Nanobody variants against sporulation protein YabP

The target is sporulation protein YabP from Halolactibacillus.

Target sequence: MLENYPVDLHEQKEHSMTILNRTFVKMVGVTDVESFDSTTFLLNTVKGHCFIKGENLQLKTLDLNARLIEVEGLIIDVSYMDHQQKKSWFSQYFK

Starting nanobody, numbered sequentially along the chain: QVQLQESGGGLVQPGGSLRLSCAASGTGDTLALVGWYRQAPGKERELVASILESGQTSYAESVEGRFTISRDNVKNTLYLQMNSLKPEDTAMYYCRDFQYGSWGQGTQVTVSS

In silico complex, binder last:
């Protein structure tokens, strides 16, 4: 029995992001990690695909149950795209 | 070039256990993030478990408490211990390296009486 589970509210499907001092990102609502390296994270979220660009990025936390990711490193850019546009945008970016 | 080879799949009864292995070759580097995916017939491929180079793990809700992912960075080998197996765990299981984007060829797990 799930005694402390929330009702299936918007908060359980909520996507949020906190950037601290451009050196740390906590993101909620992450459903998958497509790929990453020290400069780029490609993430699937409940609100679309999210791209993080930076320097010396390191994945610190990934929790599939909590849909949580935490990334450290210098944050340069964060952008979103609709699910339908993911393939075209990624192809242009990765060449 | 990174090549991934899964092994350890097979036929097992409900409630049984299997241990999958994924050997990485073609690189001397420790892989930053690796994981196991599975794909059942007629369903989309889903991420089951992942493990960082640091040893930090994460699991899909459907397998939490039953599956354990681990890695041996010296041998460049990823493991998935699967306990209390259920018919719905029947799938082709793939290991994946997120850093280089490599996939294994898969190993079949079938849970049936």
């Amino acid at each position: 029995m799930l005694e402390n589970y929330p009702v299936d509210l918007h908060e359980q499907k909520e996507h949020s992001m906190t950037i601290l001092n451009r050196t740390f990102v906590k993101m909620v609502g992450v459903t998958d990690v497509e790929s990453f390296d020290s400069t780029t994270f490609l993430l699937n979220t409940v609100k679309g695909h999210c791209f993080i660009k930076g320097e010396n990025l390191q994945l610190k936390t990934l929790d599939l149950n909590a849909r949580l990711i935490e990334v450290e490193g210098l944050i340069i850019d964060v952008s979103y795209m609709d699910h339908q546009q993911k393939k075209s945008w990624f192809s242009q970016y990765f060449k | 070039q990174v090549q991934l080879q899964e092994s350890g799949g097979g036929l097992v009864q409900p409630g049984g256990s299997l241990r999958l292995s994924c050997a990485a070759s073609g690189t001397g580097d420790t892989l930053a993030l690796v994981g196991w995916y599975r794909q059942a017939p007629g369903k989309e491929r889903e991420l089951v478990a992942s493990i960082l180079e640091s040893g930090q793990t994460s699991y899909a809700e459907s397998v939490e408490g039953r599956f354990t992912i681990s890695r041996d960075n010296v041998k460049n080998t990823l493991y998935l211990q699967m306990n209390s197996l259920k018919p719905e765990d029947t799938a082709m299981y793939y290991c994946r390296d997120f850093q280089y984007g490599s996939w294994g060829q898969g190993t079949q797990v079938t849970v049936s009486s």

Every structure and every effect on binding described here comes from computation, not experiment.

1. The R96N, F98E variant is predicted to bind the target less avidly than the starting nanobody, our first parent sequence. These CDR3 replacements remove a positive charge and swap an aromatic ring for an acid. Neither design can be placed reliably on the target, so contacts cannot explain the difference.

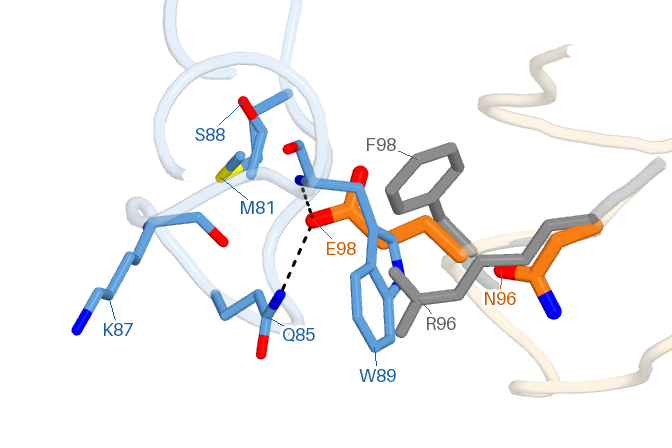
R96N and F98E with target Met81, Gln85, Lys87, Ser88 and Trp89, the old binder overlaid on the new pose (in close-ups, old side chains are gray, new ones orange and target residues blue). Each close-up shows one of several predicted models, with close polar atoms joined by dashes; the text follows the consensus of the predictions, so the two can differ.

2. Binding after S58L is predicted to be weaker. This CDR2 replacement trades a small hydroxyl side chain for a larger, nonpolar one. The binder's position remains uncertain, and the parent sequence stays.

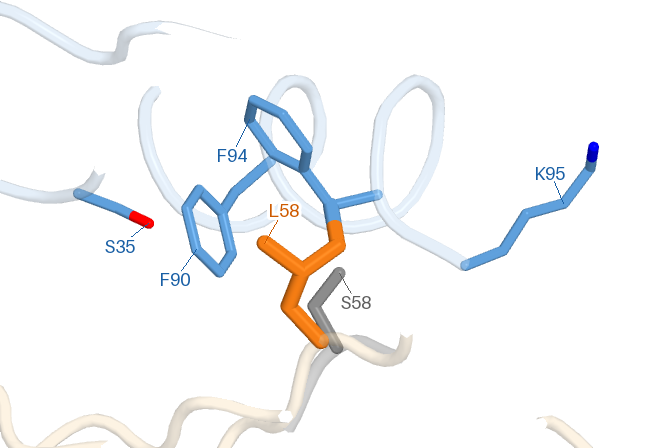
S58L with target Ser35, Phe90, Phe94 and Lys95, the old binder overlaid on the new pose.

3. The T57V, S58L, Y59I variant is expected to leave the binder less able to bind the target. It turns a hydroxyl-bearing stretch of CDR2 into an aliphatic one. Again there is no trustworthy complex to interpret, and the replacements are dropped.

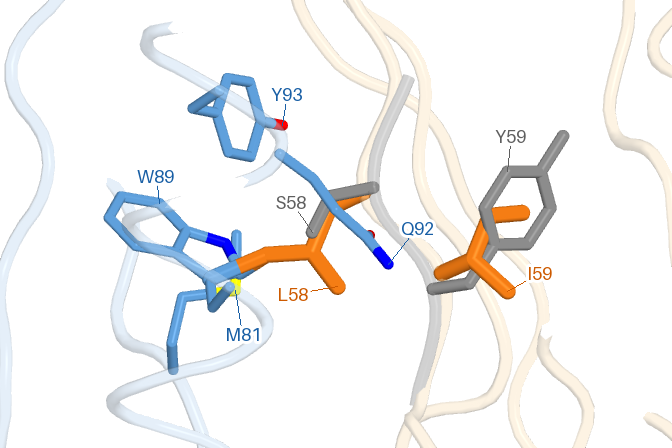
S58L and Y59I with target Met81, Trp89, Gln92 and Tyr93, the old binder overlaid on the new pose.

4. Predicted affinity improves with L31P, R96K and Y100H. A well-defined complex now emerges, in which CDR3 Lys96 hydrogen-bonds to the backbone of target Val33 and Glu34, both in a strand. Lysine's ammonium group is a natural partner for backbone carbonyls. Pro31 in CDR1 and His100 in CDR3 make no consistent target contact, though they might influence loop shape. This variant cannot separate the three effects, and all three replacements enter the parent sequence.

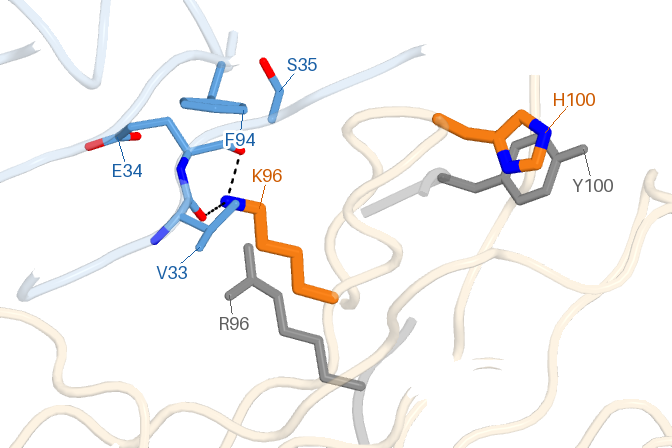
R96K and Y100H with target Val33, Glu34, Ser35 and Phe94.

5. In the K96R variant, modelled recognition of the target is about the same. The restored arginine bonds to the backbone of target Val33 and Glu34 just as lysine does, and binder Leu52 picks up a contact with target Thr61. Either long, positive side chain seems to serve, which suggests that the previous gain owes more to Pro31, His100 or both. The parent sequence keeps Lys96.

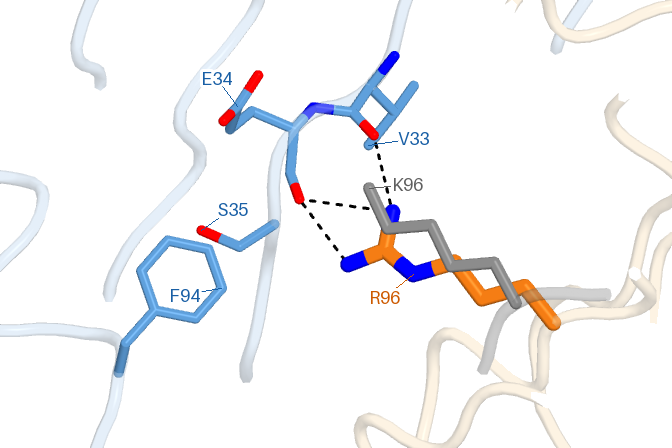
K96R with target Val33, Glu34, Ser35 and Phe94.

6. The V34L, L52F variant is predicted to bind more avidly than the parent sequence. In CDR2, Leu52 rests against target Leu59, whereas the broader ring of Phe52 also covers Thr61 and Leu62, a good match for this largely nonpolar stretch of strand. CDR1 position 34 has no regular target contact before or after. Meanwhile binder Gln99 comes to lie against target Phe36, and binder Leu33 loses touch with target Leu59. The wider coverage is a plausible reason for the gain, but V34L may contribute, and both replacements are carried forward.

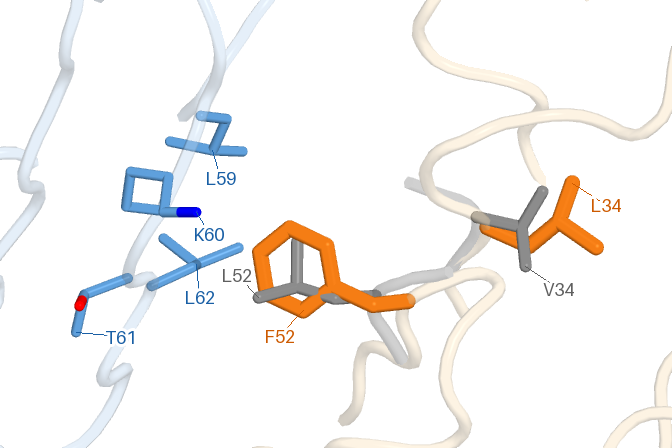
L52F and V34L with target Leu59, Lys60, Thr61 and Leu62.

7. Binding after S50E and Y59F is computed to be far weaker. In the parent's CDR2, Ser50 only brushes target Leu62 and Leu64, and Tyr59 grazes target Leu64 and Asn65. The variant has no dependable placement. A larger, charged side chain beside leucines could be costly, though the lost tyrosine hydroxyl may also matter. Neither replacement is kept.

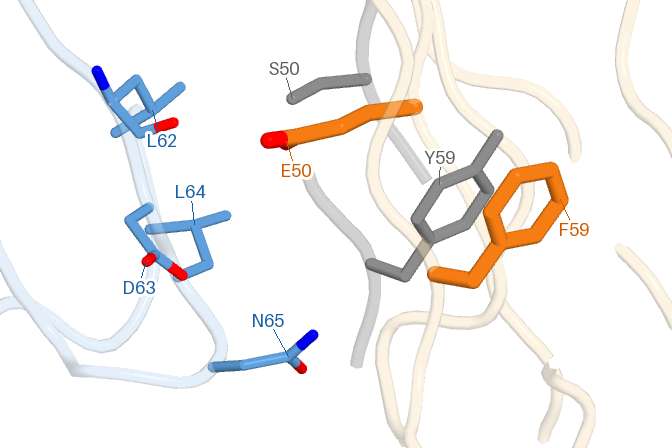
S50E and Y59F with target Leu62, Asp63, Leu64 and Asn65.

8. The F98W, Q99V variant is expected to leave the binder much less able to bind. In the parent's CDR3, Phe98 nestles against target Val33 and Phe36 and forms a main-chain hydrogen bond with Phe36, which Gln99 also touches. With the replacements, the model no longer settles on a complex. Tryptophan may be too bulky, or valine a poor substitute for the longer glutamine, and the parent sequence stands.

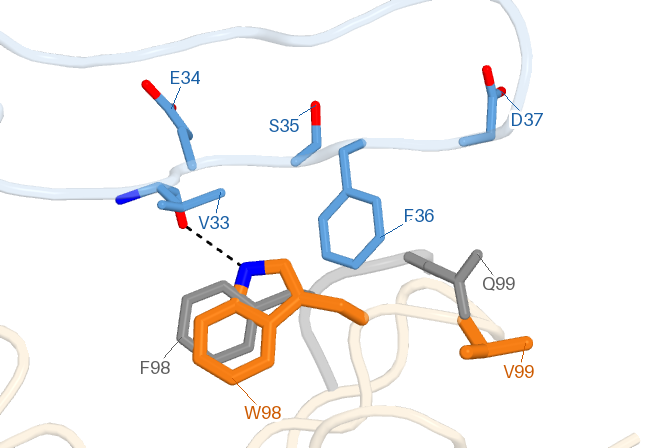
F98W and Q99V with target Val33, Glu34, Ser35, Phe36 and Asp37.

9. Predicted affinity is severely compromised by F52I and K96H. These replace the ring that covers target Leu59, Thr61 and Leu62 and the lysine that reaches the backbone of target Val33 and Glu34. Isoleucine offers less surface, while histidine is shorter and mostly uncharged. Either could account for the loss of a defined complex, and both are discarded.

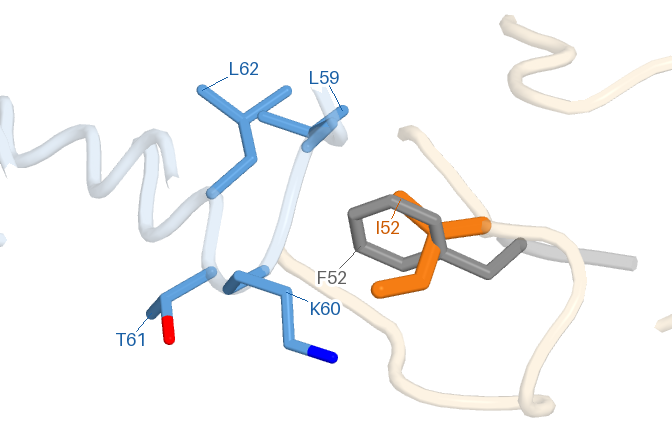
F52I with target Leu59, Lys60, Thr61 and Leu62.

10. In the F52Y, Y59W, K96V variant, modelled recognition of the target is far poorer, and the binder's placement becomes uncertain. Valine cannot supply the side-chain hydrogen bonds that Lys96 makes to the target backbone. The variant also adds a hydroxyl to the ring near target Leu59 and Leu62, and enlarges the side chain near target Leu64 and Asn65. These effects cannot be untangled, and the parent sequence is retained.

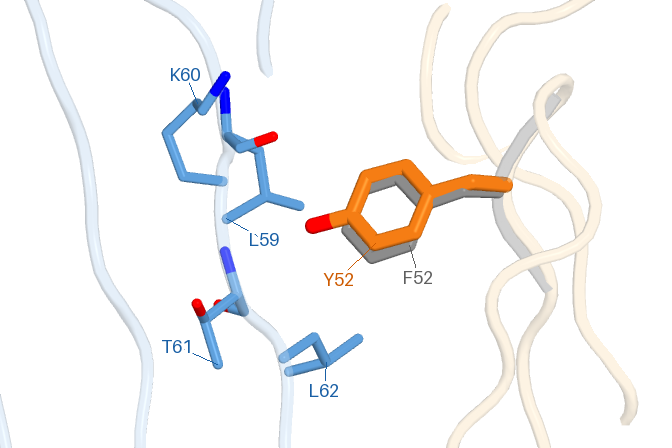
F52Y with target Leu59, Lys60, Thr61 and Leu62, the variant overlaid on the earlier design's pose.

11. The F98Y variant is predicted to bind far less avidly than the parent sequence. Yet Tyr98 keeps the contacts with target Val33 and Phe36 and the main-chain bond to Phe36, and binder Lys96 even gains a contact with target Glu34. The contacts do not explain the drop. One possibility is that the added hydroxyl is poorly accommodated among nonpolar neighbors. Phe98 stays.

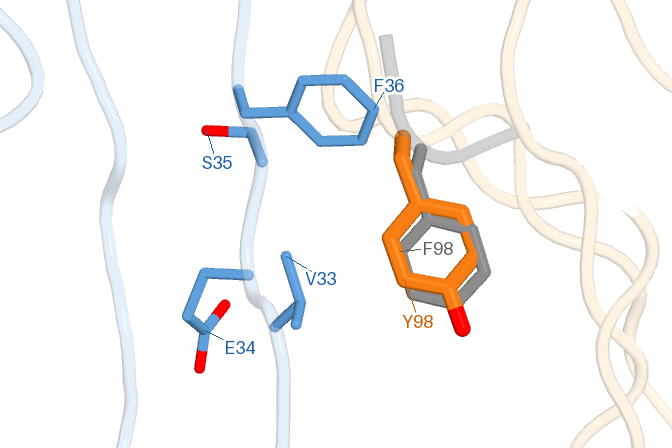
F98Y with target Val33, Glu34, Ser35 and Phe36.

12. Binding after F98I is predicted to be far stronger. Ile98 lies against the same target residues, Val33 and Phe36, while the main-chain hydrogen bond to Phe36 passes from binder position 98 to Gln99. A compact, branched hydrocarbon may fit here better than a ring, letting CDR3 settle differently along the target strand. As the only replacement, F98I earns the credit and joins the parent sequence.

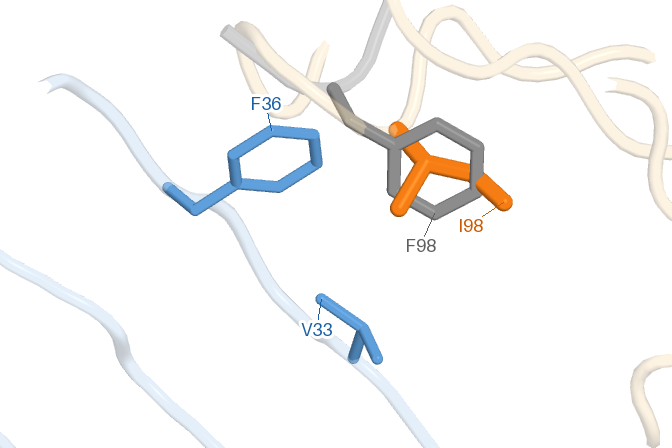
F98I with target Val33 and Phe36.

13. The S50V, S58E variant is expected to leave the binder much less able to bind. Val50 makes fuller contact with target Leu62 than serine does. However, Ser58 hydrogen-bonds to the backbone of target Leu62 and Leu64, and Glu58, a poor donor, merely skims them. Binder Phe52 also loses target Thr61 and Leu62, which a new backbone hydrogen bond from binder Glu61 to target Asn65 apparently cannot offset. The parent sequence keeps both serines.

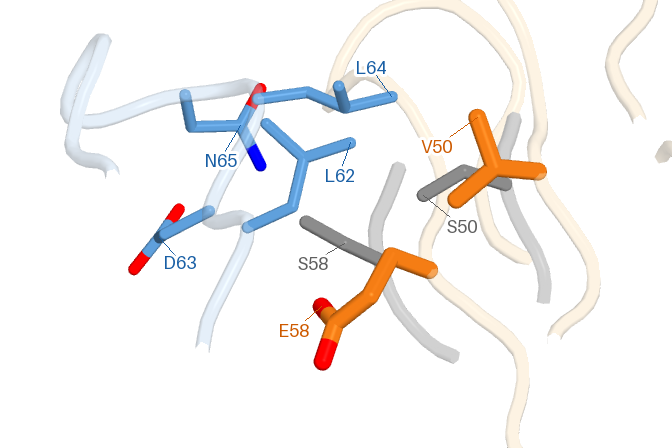
S50V and S58E with target Leu62, Asp63, Leu64 and Asn65.

14. Predicted affinity falls sharply with S58R and I98V, and no credible complex remains. Arginine is much longer than the serine that bonds to the backbone of target Leu62 and Leu64. Valine has one carbon fewer than isoleucine to offer target Val33 and Phe36. Crowding at the first site or looser packing at the second could be responsible, and neither replacement is adopted.

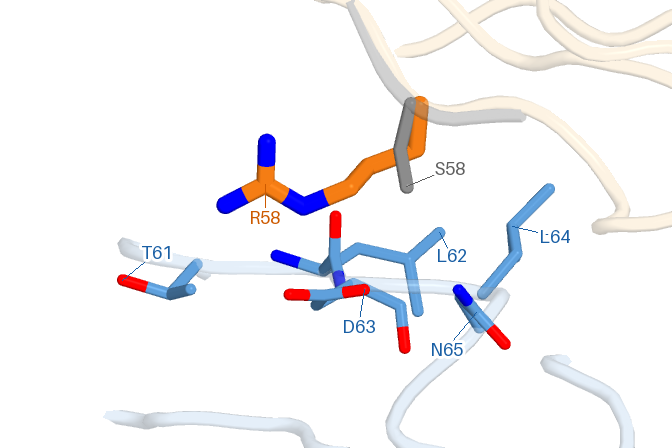
S58R with target Thr61, Leu62, Asp63, Leu64 and Asn65, the variant overlaid on the earlier design's pose.

15. In the S58N, Y59T, Q99N variant, modelled recognition of the target is far poorer. Asn58 preserves the bonds to the backbone of target Leu62 and Leu64 and adds close contact with Asp63 and Leu64. Thr59, like tyrosine, only grazes target Leu64 and Asn65. Asn99 retains glutamine's interactions with target Phe36 and adds a side-chain bond to its backbone, while binder Glu61 gains a backbone bond to target Asn65. But binder Phe52 again slips off target Thr61 and Leu62, which may outweigh these additions. The parent sequence is unchanged.

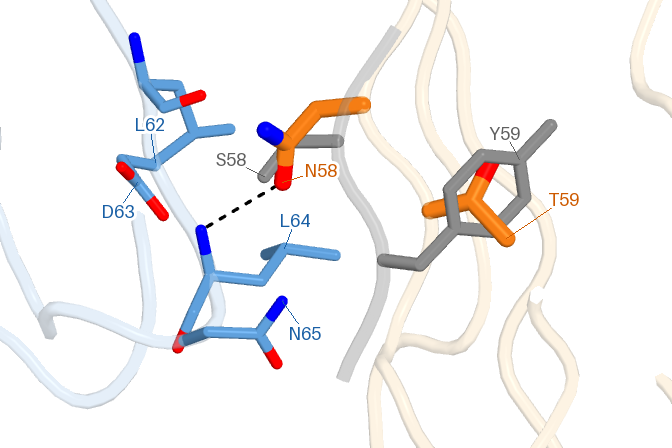
S58N and Y59T with target Leu62, Asp63, Leu64 and Asn65.

16. The A32G, L33F, F52Y variant is predicted to bind far less avidly than the parent sequence. CDR1 residues Ala32 and Leu33 both press against target Phe36 in the parent. Glycine removes a methyl group there and phenylalanine adds bulk, while Tyr52 brings a hydroxyl to the ring facing target Leu59, Thr61 and Leu62. With no reliable complex, the cause stays open, and the variant is set aside.

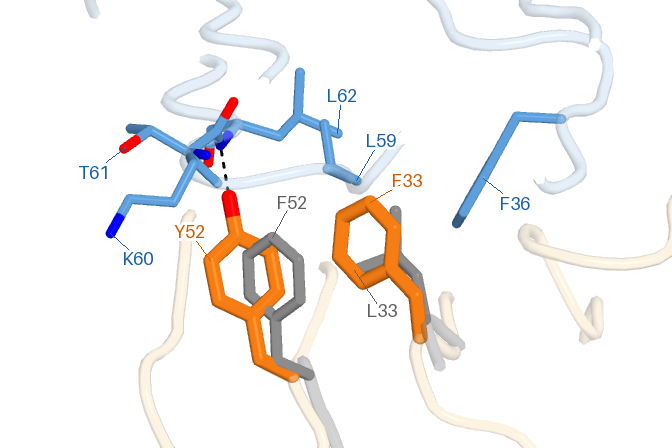
F52Y and L33F with target Phe36, Leu59, Lys60, Thr61 and Leu62.

17. Binding after F52Q, Y59T and I98F is computed to be weaker. Gln52 keeps target Leu59 and hydrogen-bonds to the backbone of Lys60, but gives up Thr61 and Leu62. Thr59 forms a main-chain bond with target Asn65, and Phe98 still touches target Val33 and Phe36. Elsewhere, binder Leu33 reaches target Leu59 and binder Tyr37 bonds to the backbone of target Val33. Binder Ser58 and Gln99 lose their bonds to target Leu62 and Phe36, respectively. Undoing F98I probably contributes to the decline, and none of these replacements is kept.

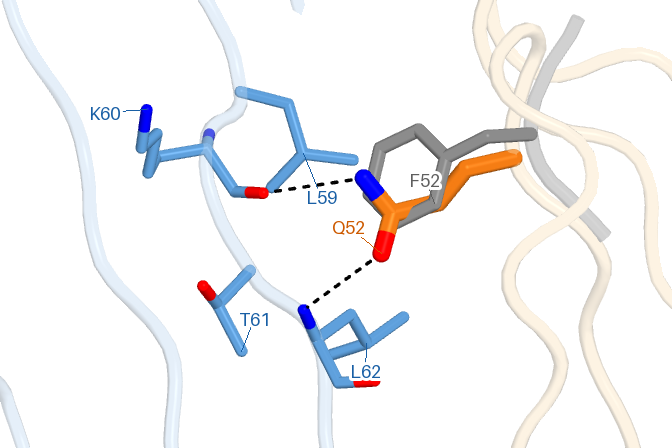
F52Q with target Leu59, Lys60, Thr61 and Leu62.

18. The F52I variant is expected to leave the binder much less able to bind. Ile52 reaches only target Leu59, leaving Thr61 and Leu62, and binder Ser58 loses its bond to the backbone of target Leu62. Binder Leu33 gains contacts with target Val33 and Leu59, and binder Glu64 bonds to target Asn65, but these do not appear to compensate. This lone replacement suggests that hydrophobicity is not enough here and that the ring's reach matters. Phe52 stays.

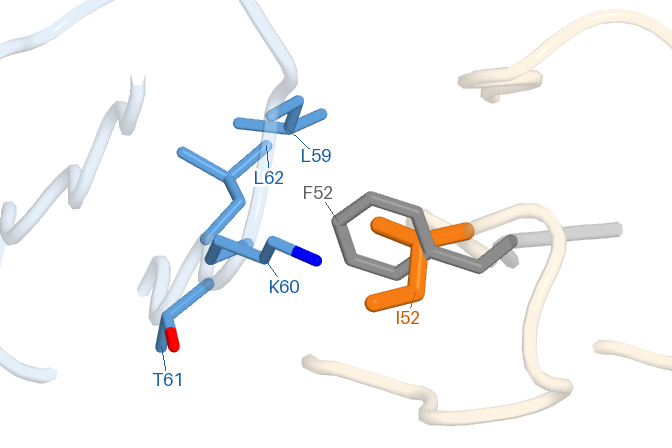
F52I with target Leu59, Lys60, Thr61 and Leu62.

19. Predicted affinity is badly compromised by L33R, F52Y and Q99I. Arginine puts a charge where Leu33 meets target Phe36, and isoleucine replaces the glutamine that lies against and bonds to that same residue. Tyrosine again alters the ring facing target Leu59, Thr61 and Leu62. The complex is too uncertain to single out a cause, and the parent sequence stands.

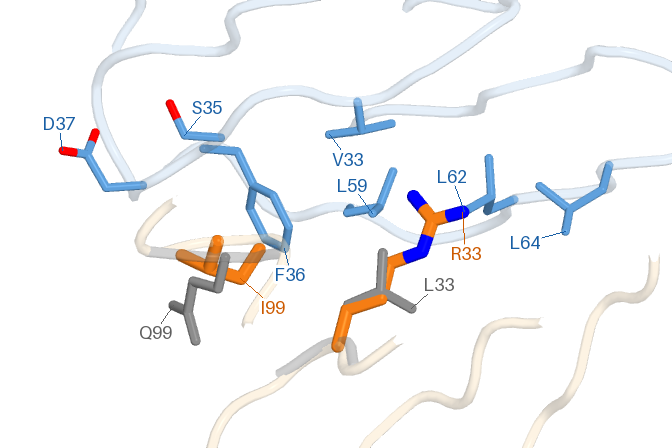
Q99I and L33R with target Val33, Ser35, Phe36, Asp37, Leu59, Leu62 and Leu64, the variant overlaid on the earlier design's pose.

The best design overall is variant 12, which carries L31P, V34L, L52F, R96K, F98I and Y100H. It has a confidently modelled interface and is predicted to bind far better than the starting nanobody.

Final sequence: QVQLQESGGGLVQPGGSLRLSCAASGTGDTPALLGWYRQAPGKERELVASIFESGQTSYAESVEGRFTISRDNVKNTLYLQMNSLKPEDTAMYYCKDIQHGSWGQGTQVTVSS

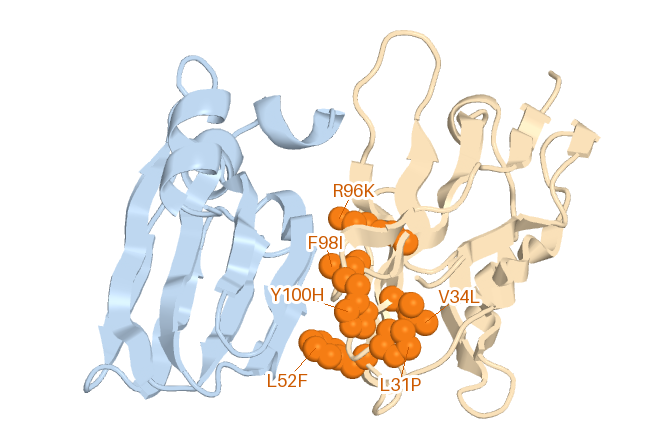
The whole final complex, with the target pale blue, the binder pale orange and side chains that differ from the start as orange spheres.

The predictions favor a binder that combines nonpolar packing with hydrogen bonds to the target's backbone along two segments. On the first, target Asp32 to Phe36, they favor isoleucine at binder position 98 over phenylalanine or tyrosine, lying against Val33 and Phe36. Binder Ala32, Leu33 and Gln99 also gather around Phe36, with Gln99 adding a main-chain bond. Position 96 suits a long, positive donor, lysine or arginine, for the backbone of target Val33 and Glu34. Framework Tyr37 touches and hydrogen-bonds to target Asp32, though it is never varied.

On the second segment, target Leu59 to Asn65, the predictions favor phenylalanine at binder position 52, broad enough to span Leu59, Thr61 and Leu62. A small donor, Ser58, bonds to the backbone of target Leu62 and Leu64, and framework Leu47 rests against Leu64.

The clearest replacements to avoid, each tested alone, are isoleucine at binder position 52 and tyrosine at 98. The predictions also lean against larger side chains at 50 and 58, tyrosine at 52, shorter ones at 96 and changes to the residues around target Phe36, although that evidence comes mostly from combined replacements. Extra hydrogen bonds are not favored in themselves, since variants that gain them while uncovering target Thr61 and Leu62 are all predicted to bind less well.